# Side-chain substitutions in a minibinder for IAA acetyltransferase

The target was IAA acetyltransferase from Pseudomonadota, and the starting design was a 63-residue minibinder with two helices joined by a glycine-rich loop. All structures and binding outcomes described here came from computation, and none was measured.

Target sequence: MRVQLEPPNQPEVIALIAELDAYQDTLYPAEARYALDLTTLEQDNVLFAVARGNDGAAIACAAVVLGNGAGELKRMFVRPANRAQGAAAQVLLQLEVESIKRGCRLLQLETGPYQVEALAFYQKHGFQTCGAFGDYPEHPLSVFMQKRLSGICAAG

Starting design: MTLLEKLRYSYRRLLQNVAQAIQDVIAFGGGGSEERVAESVRKSFEAFAEYTAEEIRKHRAAQ

Helix 1 made most of the starting interface. Near its beginning, binder Y9, S10, R13 and N17 met the target loop running from Y136 to S142, and R13 formed a salt bridge with target E110 on a strand. Farther along, binder L15 and A19 lay against target Y28, binder Q20 against target Q115, and binder F28 against target E117. Helix 2 added a salt bridge from R36 to target E117, while its K43, S44, A47 and Y51 packed along target Y114 and H139 to L141.

Each round made one substitution in the template, meaning the best design up to that point.

## Helix 1 and the connecting loop

Round 1 changed Y to T at position 9, and with threonine in place the binder was predicted to fall far short of the template. The tyrosine had hydrogen-bonded to target E110 and S142 and packed against Y136, P137 and H139. The variant could not be placed on the target with confidence, so there were no new contacts to compare. Threonine keeps a hydroxyl, but it probably lacked the reach and the broad face that the ring had offered this loop.

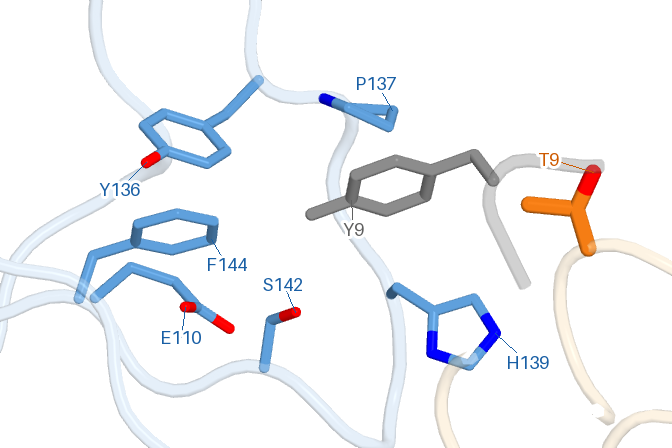
Y to T at position 9, with the old side chain in gray, the new one in orange, and target E110, Y136, P137, H139, S142 and F144 in blue. The close-ups each come from a single predicted structure, whose polar contacts are dashed; the description keeps to bonds found in a majority of the models.

Round 2, G to A at position 31, came back with predicted affinity about level. Neither residue made a lasting contact with the target from this spot in the connecting loop, which seemed to have room for a methyl group but no use for one. The template stayed as it was.

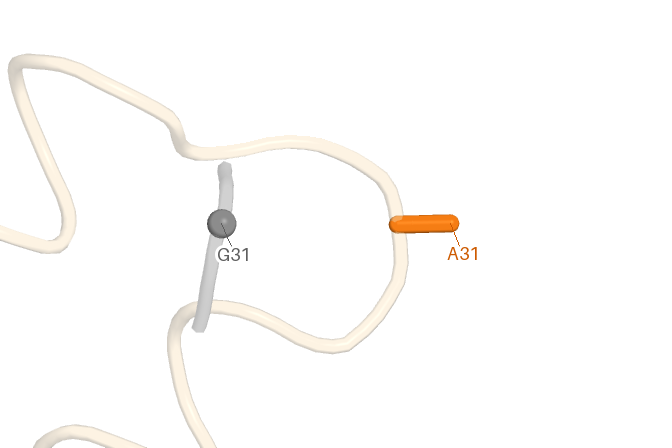
G to A at position 31, with no target residue near enough to be drawn.

Round 3 entered V to I at position 25, and predicted binding improved relative to the template. Neither side chain on helix 1 touched the target consistently, and elsewhere the hydrogen bond from binder Y9 to target S142 and the packing of binder A47 on target P140 were lost. These contacts did not explain the gain, though isoleucine's slightly greater bulk and helix preference may have helped the binder's own fold. I25 was carried forward.

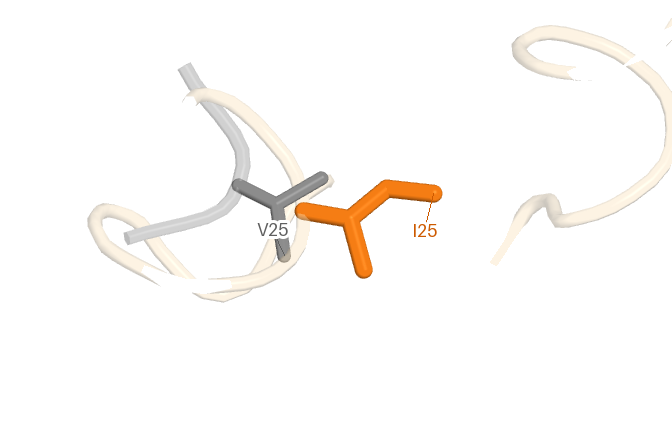
V to I at position 25, with no target residue within drawing range.

## Around target Y114 to A118

In round 4, the model indicated that K to L at position 43 weakened the interface. Both residues packed on target Y114 from helix 2, and the variant even regained the bond from binder Y9 to target S142 and the packing of binder I26 on target Y23. The contacts gave no clear cause. A long, flexible lysine may simply have suited the aromatic ring better than a branched leucine, and K43 was kept.

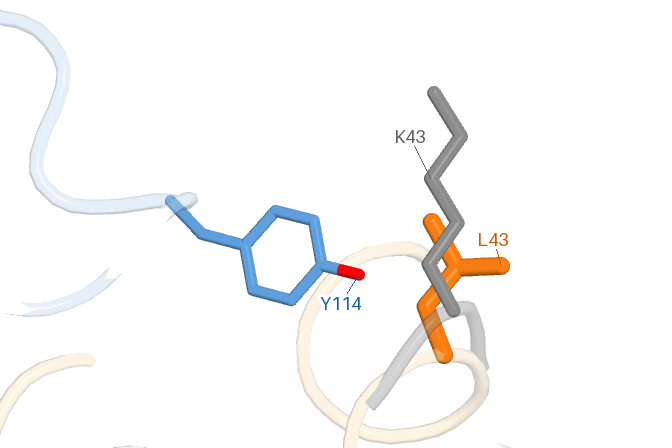
K to L at position 43, beside target Y114.

Round 5 made D to S at position 24, a form predicted to grip the target more tightly. The aspartate on helix 1 had only grazed target Q115. Serine packed against it and hydrogen-bonded to the backbone of target A118, while binder I25 came into contact with target E117. A small, neutral hydroxyl probably fitted close to this target helix more easily than a carboxylate, which would have faced the like charge of E117. The template now carried I25 and S24.

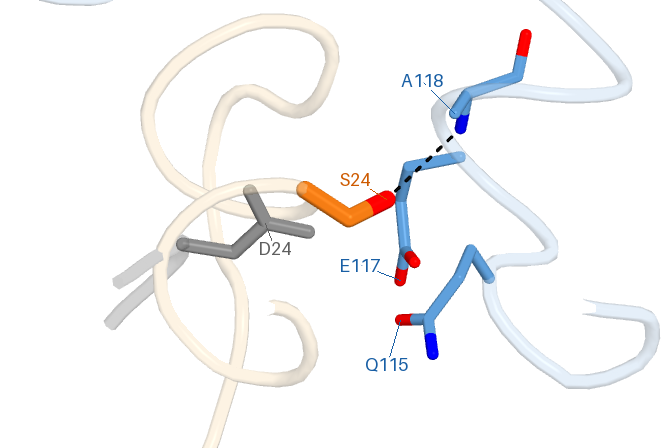
D to S at position 24, with target Q115, E117 and A118.

Round 6 changed S to Y at position 44 on helix 2, after which the binder was predicted to perform far below the template. Serine had only brushed target Y114 and L141. Tyrosine packed on L141 and the stretch from G112 to Q115, hydrogen-bonding to the backbone of Y114 and Q115 and to the Q115 side chain. Binder Q23 also reached target L20.

Against this, binder R13 lost its packing on target H139 and its bond to the L141 backbone, and binder N17 came off L141. The ring may have won its contacts at the expense of helix 1, although that trade alone did not establish why the predicted drop was so large. S44 stayed.

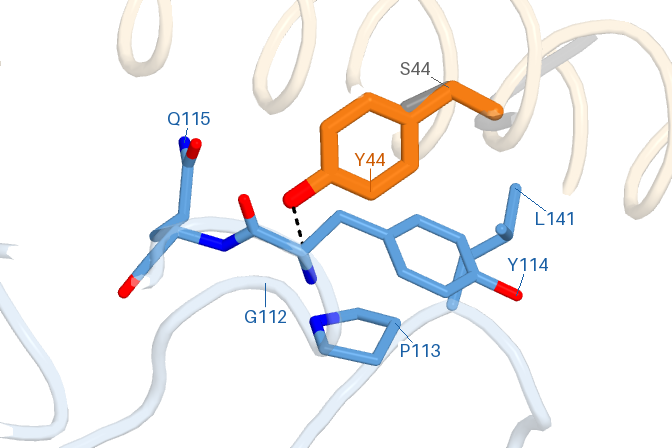
S to Y at position 44, with target G112, P113, Y114, Q115 and L141.

## Along the target loop from Y136 to S142

Round 7, Y to I at position 9, was flagged for lower predicted affinity. In this template the tyrosine packed on target P137 and H139, whereas isoleucine made only a glancing contact with P137. New packing between binder L14 and target L141 did not compensate. Both a polar and a hydrophobic branched replacement had now fallen short, suggesting that the length and flat ring of tyrosine were what mattered. Y9 was retained.

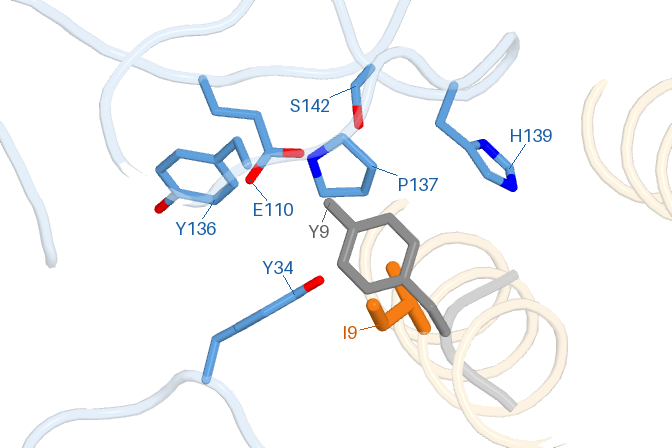
Y to I at position 9, with target Y34, E110, Y136, P137, H139 and S142.

For round 8, S to D at position 44, predicted binding was essentially unchanged. Aspartate turned the serine's light touch on target Y114 and L141 into firmer packing, and binder S40 also packed on Y114. Meanwhile binder R13 lost its contact with target H139 and its hydrogen bonds to S142 and the L141 backbone. Gains and losses may have cancelled, and the result showed that a weaker hold by R13 could not by itself account for round 6. The template kept serine.

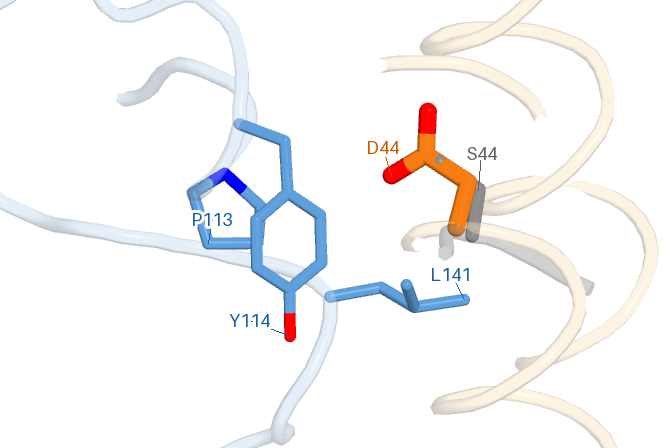
S to D at position 44, with target P113, Y114 and L141.

## The middle of helix 1 and its surroundings

In round 9, modelling suggested that Q to E at position 20 greatly weakened the interface. Glutamine had lain at the edge of contact with target Q24 and Q115, and glutamate packed on Q115. However, the backbone of binder N17 lost its hydrogen bond to target Q115, binder S24 lost its bond to target A118, and binder I25 left target E117. With so little change in shape, the new charge may have unsettled how this template sat on Q115 to A118. The substitution was dropped.

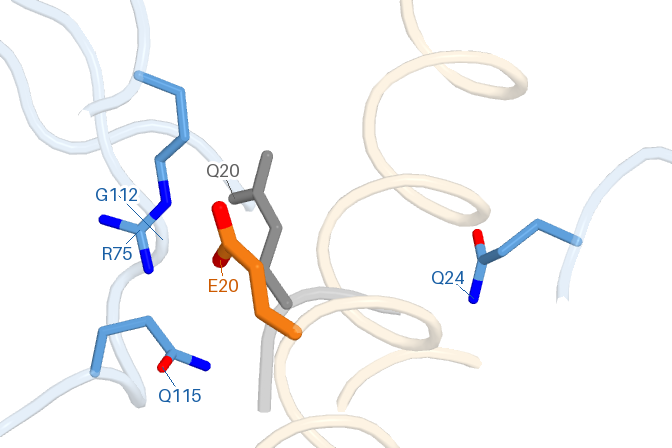
Q to E at position 20, with target Q24, R75, G112 and Q115.

Round 10 made G to P at position 30, and this form was expected to hold the target less tightly. The loop glycine had just reached target R83, while proline had no stable contact. Binder S24, I25 and A27 lost their contacts with target A118, E117 and V78, respectively. Proline restricts the backbone far more than glycine, and it plausibly altered the turn that positioned the end of helix 1. G30 remained.

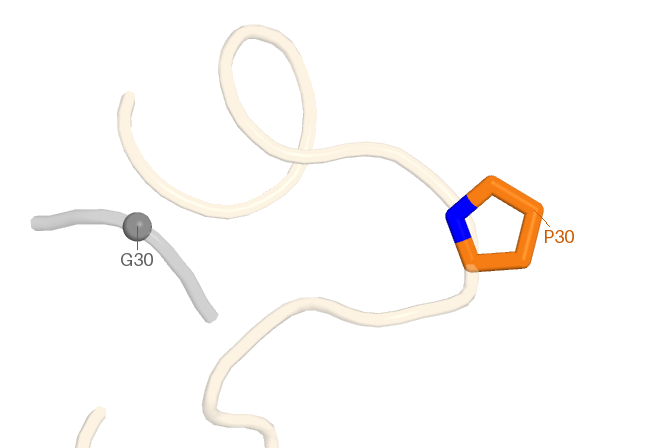
G to P at position 30, with no target residue close enough to appear.

Round 11 changed S to I at position 24, and the resulting binder appeared in the prediction to do far worse than the template. Serine's packing on target Q115 and its bond to the A118 backbone vanished, with no lasting contact in their place. Binder Q20 gained a hydrogen bond to target Q115, but binder N17, I25 and I26 lost their links to target Q115, E117 and P80. Isoleucine removed the hydroxyl and added bulk. Taken with the original aspartate, this suggested a site for a small, uncharged polar group, and S24 stayed.

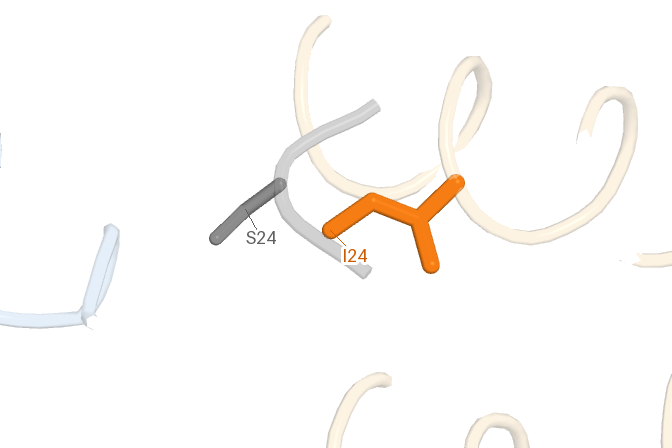
S to I at position 24, with no target residue near enough to be shown.

Round 12, A to R at position 21, registered a large fall in predicted affinity. Alanine had sat just within reach of target Q115. Arginine packed on target Y114, and the binder shifted on the target. Binder Y9 recovered its starting contacts with target E110, Y136 and S142, but binder R13 left target H139, and the bonds from binder N17 and S24 to target Q115 and A118 broke. The long side chain probably could not fit without displacing helix 1, so A21 was kept.

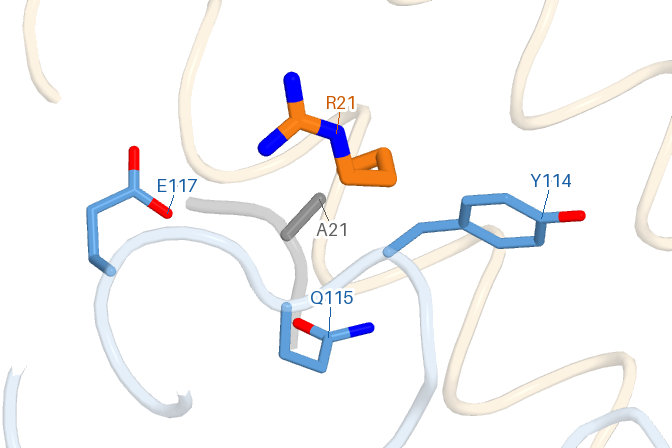
A to R at position 21, with target Y114, Q115 and E117.

Round 13 entered Y to N at position 11, and computed binding deteriorated. Neither residue had a persistent target contact, yet the binder again moved. Binder Y9 regained target E110, Y136 and S142, while binder N17, S24 and I25 lost their hold on target Q115, A118 and E117. The effect was presumably indirect, perhaps because asparagine is a poor helix former. As in round 12, restoring the hydrogen bonds of Y9 did not rescue the design, and the template was unchanged.

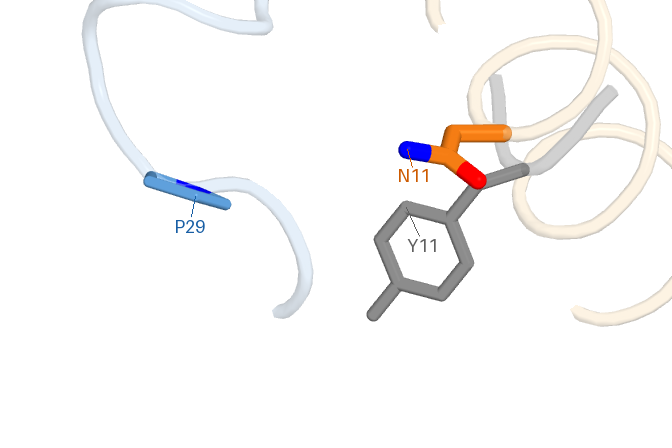
Y to N at position 11, with target P29.

## Helix 2 and the flank of helix 1

According to the model, the substitution in round 14, S to D at position 40, weakened the interface severely. Serine had hydrogen-bonded to the backbone of target Y114, whereas aspartate only packed against that residue. Binder Y9 gained contacts with target Y136 and S142, and binder F28 with target R83, but binder N17, S24 and I25 once more lost target Q115, A118 and E117. A carboxylate cannot donate a hydrogen bond as a hydroxyl can, and its charge may also have been unwelcome near target E117. S40 was retained.

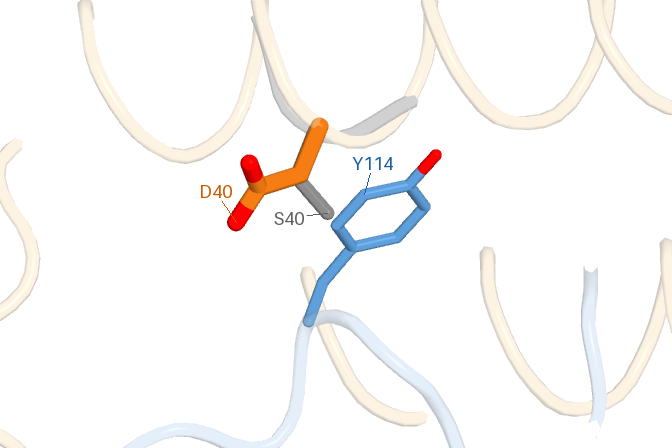
S to D at position 40, next to target Y114.

Round 15 made I to E at position 22 on helix 1, giving a form predicted to grip the target more firmly. Neither residue contacted the target consistently, but binder A19 now packed on target Y23 and binder S24 added a hydrogen bond to target E117. Trading a hydrophobic side chain for a charged, helix-friendly one may have let the helix settle in a better orientation, although the contacts offered no direct cause. E22 joined I25 and S24 in the template.

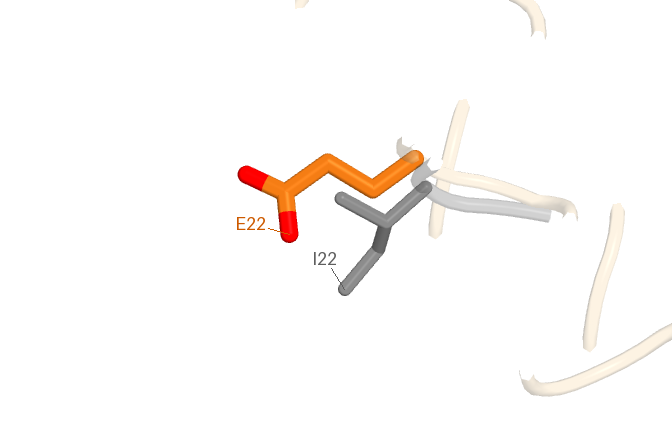
I to E at position 22, with no target residue lying close enough to draw.

Round 16 changed S to Y at position 44, now alongside E22, and the binder was predicted to roughly match the template. Where serine had skimmed target Y114 and L141, tyrosine again packed on G112 to Q115 and hydrogen-bonded to Y114 and Q115. Binder R13 and N17 again lost their packing on target H139 and L141. This time binder A19 left target Y23 and joined binder L15 on target A32, and binder E22 hydrogen-bonded to Y23.

Those new helix 1 contacts may have offset the cost seen in round 6, since E22 was the only difference between the two templates. In neither setting did the ring's added contacts bring a predicted gain, and S44 remained.

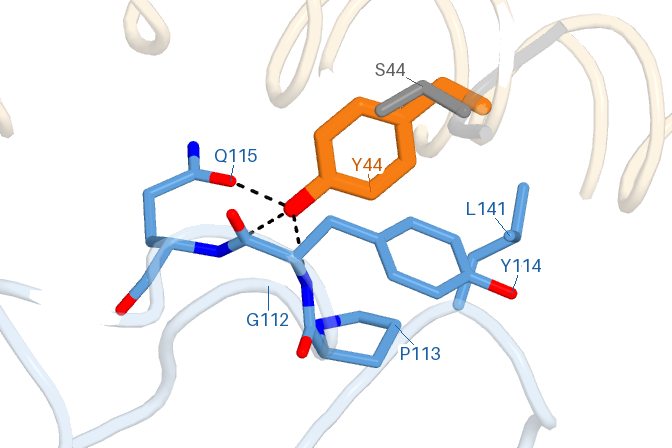
S to Y at position 44, shown with target G112 to Q115 and L141.

Round 17, A to E at position 61, returned a predicted affinity about equal to the template's. The position lay near the far end of helix 2, and neither residue engaged the target. The added charge probably faced solvent, and it was not carried forward.

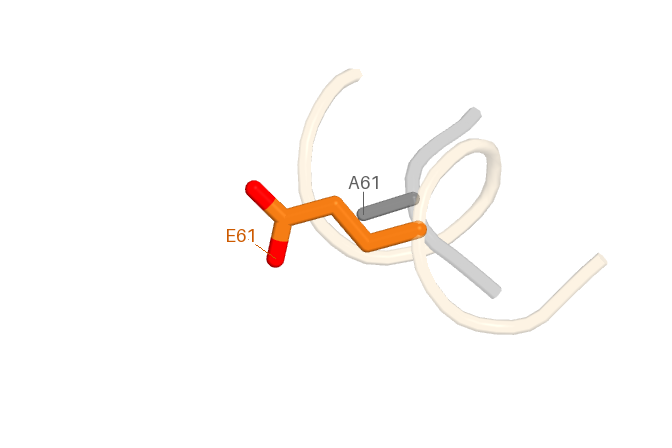
A to E at position 61, with no target residue in drawing range.

Round 18 entered Q to E at position 20 in the template containing E22, and predicted binding stayed about the same. Glutamine had brushed target L20 and Q115, and glutamate brushed only Q115. Binder A19 gained packing on target Q24, while binder S24 lost its bond to target E117 and binder I26 left target V78. The links from binder N17, S24 and I25 to target Q115, A118 and E117, which broke in round 9, survived here. The cost of this charge therefore seemed to depend on the surrounding sequence. Q20 was kept.

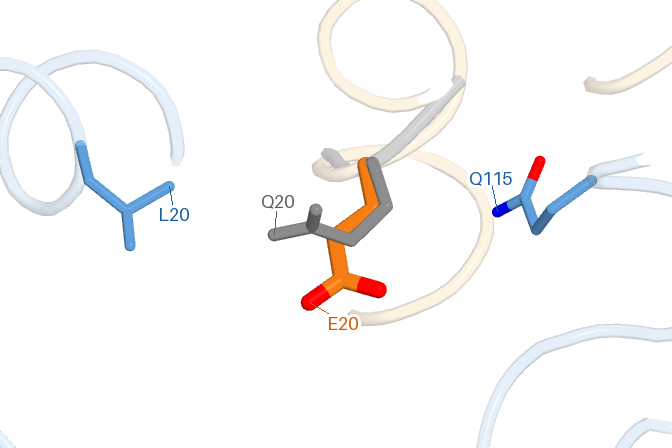
Q to E at position 20, with target L20 and Q115.

## The resulting design and what the target favored

The best design was the one from round 15, carrying V to I at position 25, D to S at position 24 and I to E at position 22. It was predicted to bind far better than the starting design, and its interface was modelled with confidence.

Final design: MTLLEKLRYSYRRLLQNVAQAEQSIIAFGGGGSEERVAESVRKSFEAFAEYTAEEIRKHRAAQ

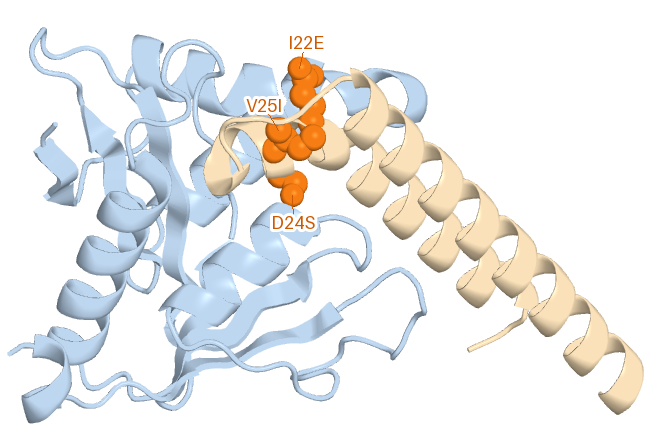
The whole final complex, with the target in pale blue, the binder in pale orange and the side chains that differ from the start as orange spheres.

The predictions favored a binder that held both the target loop from P137 to S142 and the stretch from Y114 to A118. At the first site, position 9 did best with a tyrosine ring against target P137 and H139. Binder R13 supplied a long, positive side chain for target E110, with S10, N17, A47 and Y51 supporting it along the loop, though none of these was varied.

At the second site, the predictions favored small, neutral hydroxyls at binder positions 24 and 40, each able to bond to the target backbone. Alanine at 21 and lysine at 43 did better than the replacements tried, and binder R36 maintained its salt bridge to target E117. At the end of helix 1, binder I26 and A27 lay on target V78, and F28 was surrounded by target M76, A88, E117, A118, F121 and Y122. That setting suggested a need for a large hydrophobic side chain at 28, but this was untested. Isoleucine at 25 and glutamate at 22 were also favored, apparently through indirect effects.

The changes to avoid, on these predictions, were shorter branched residues at 9, asparagine at 11, arginine at 21, hydrophobic bulk at 24, leucine at 43, proline at 30 and aspartate at 24 or 40. Glutamate at 20 and tyrosine at 44 were at best neutral, and only with E22 present. Overall, the predictions favored keeping helix 1 seated on target Q115 to A118 over adding contacts at any single side chain.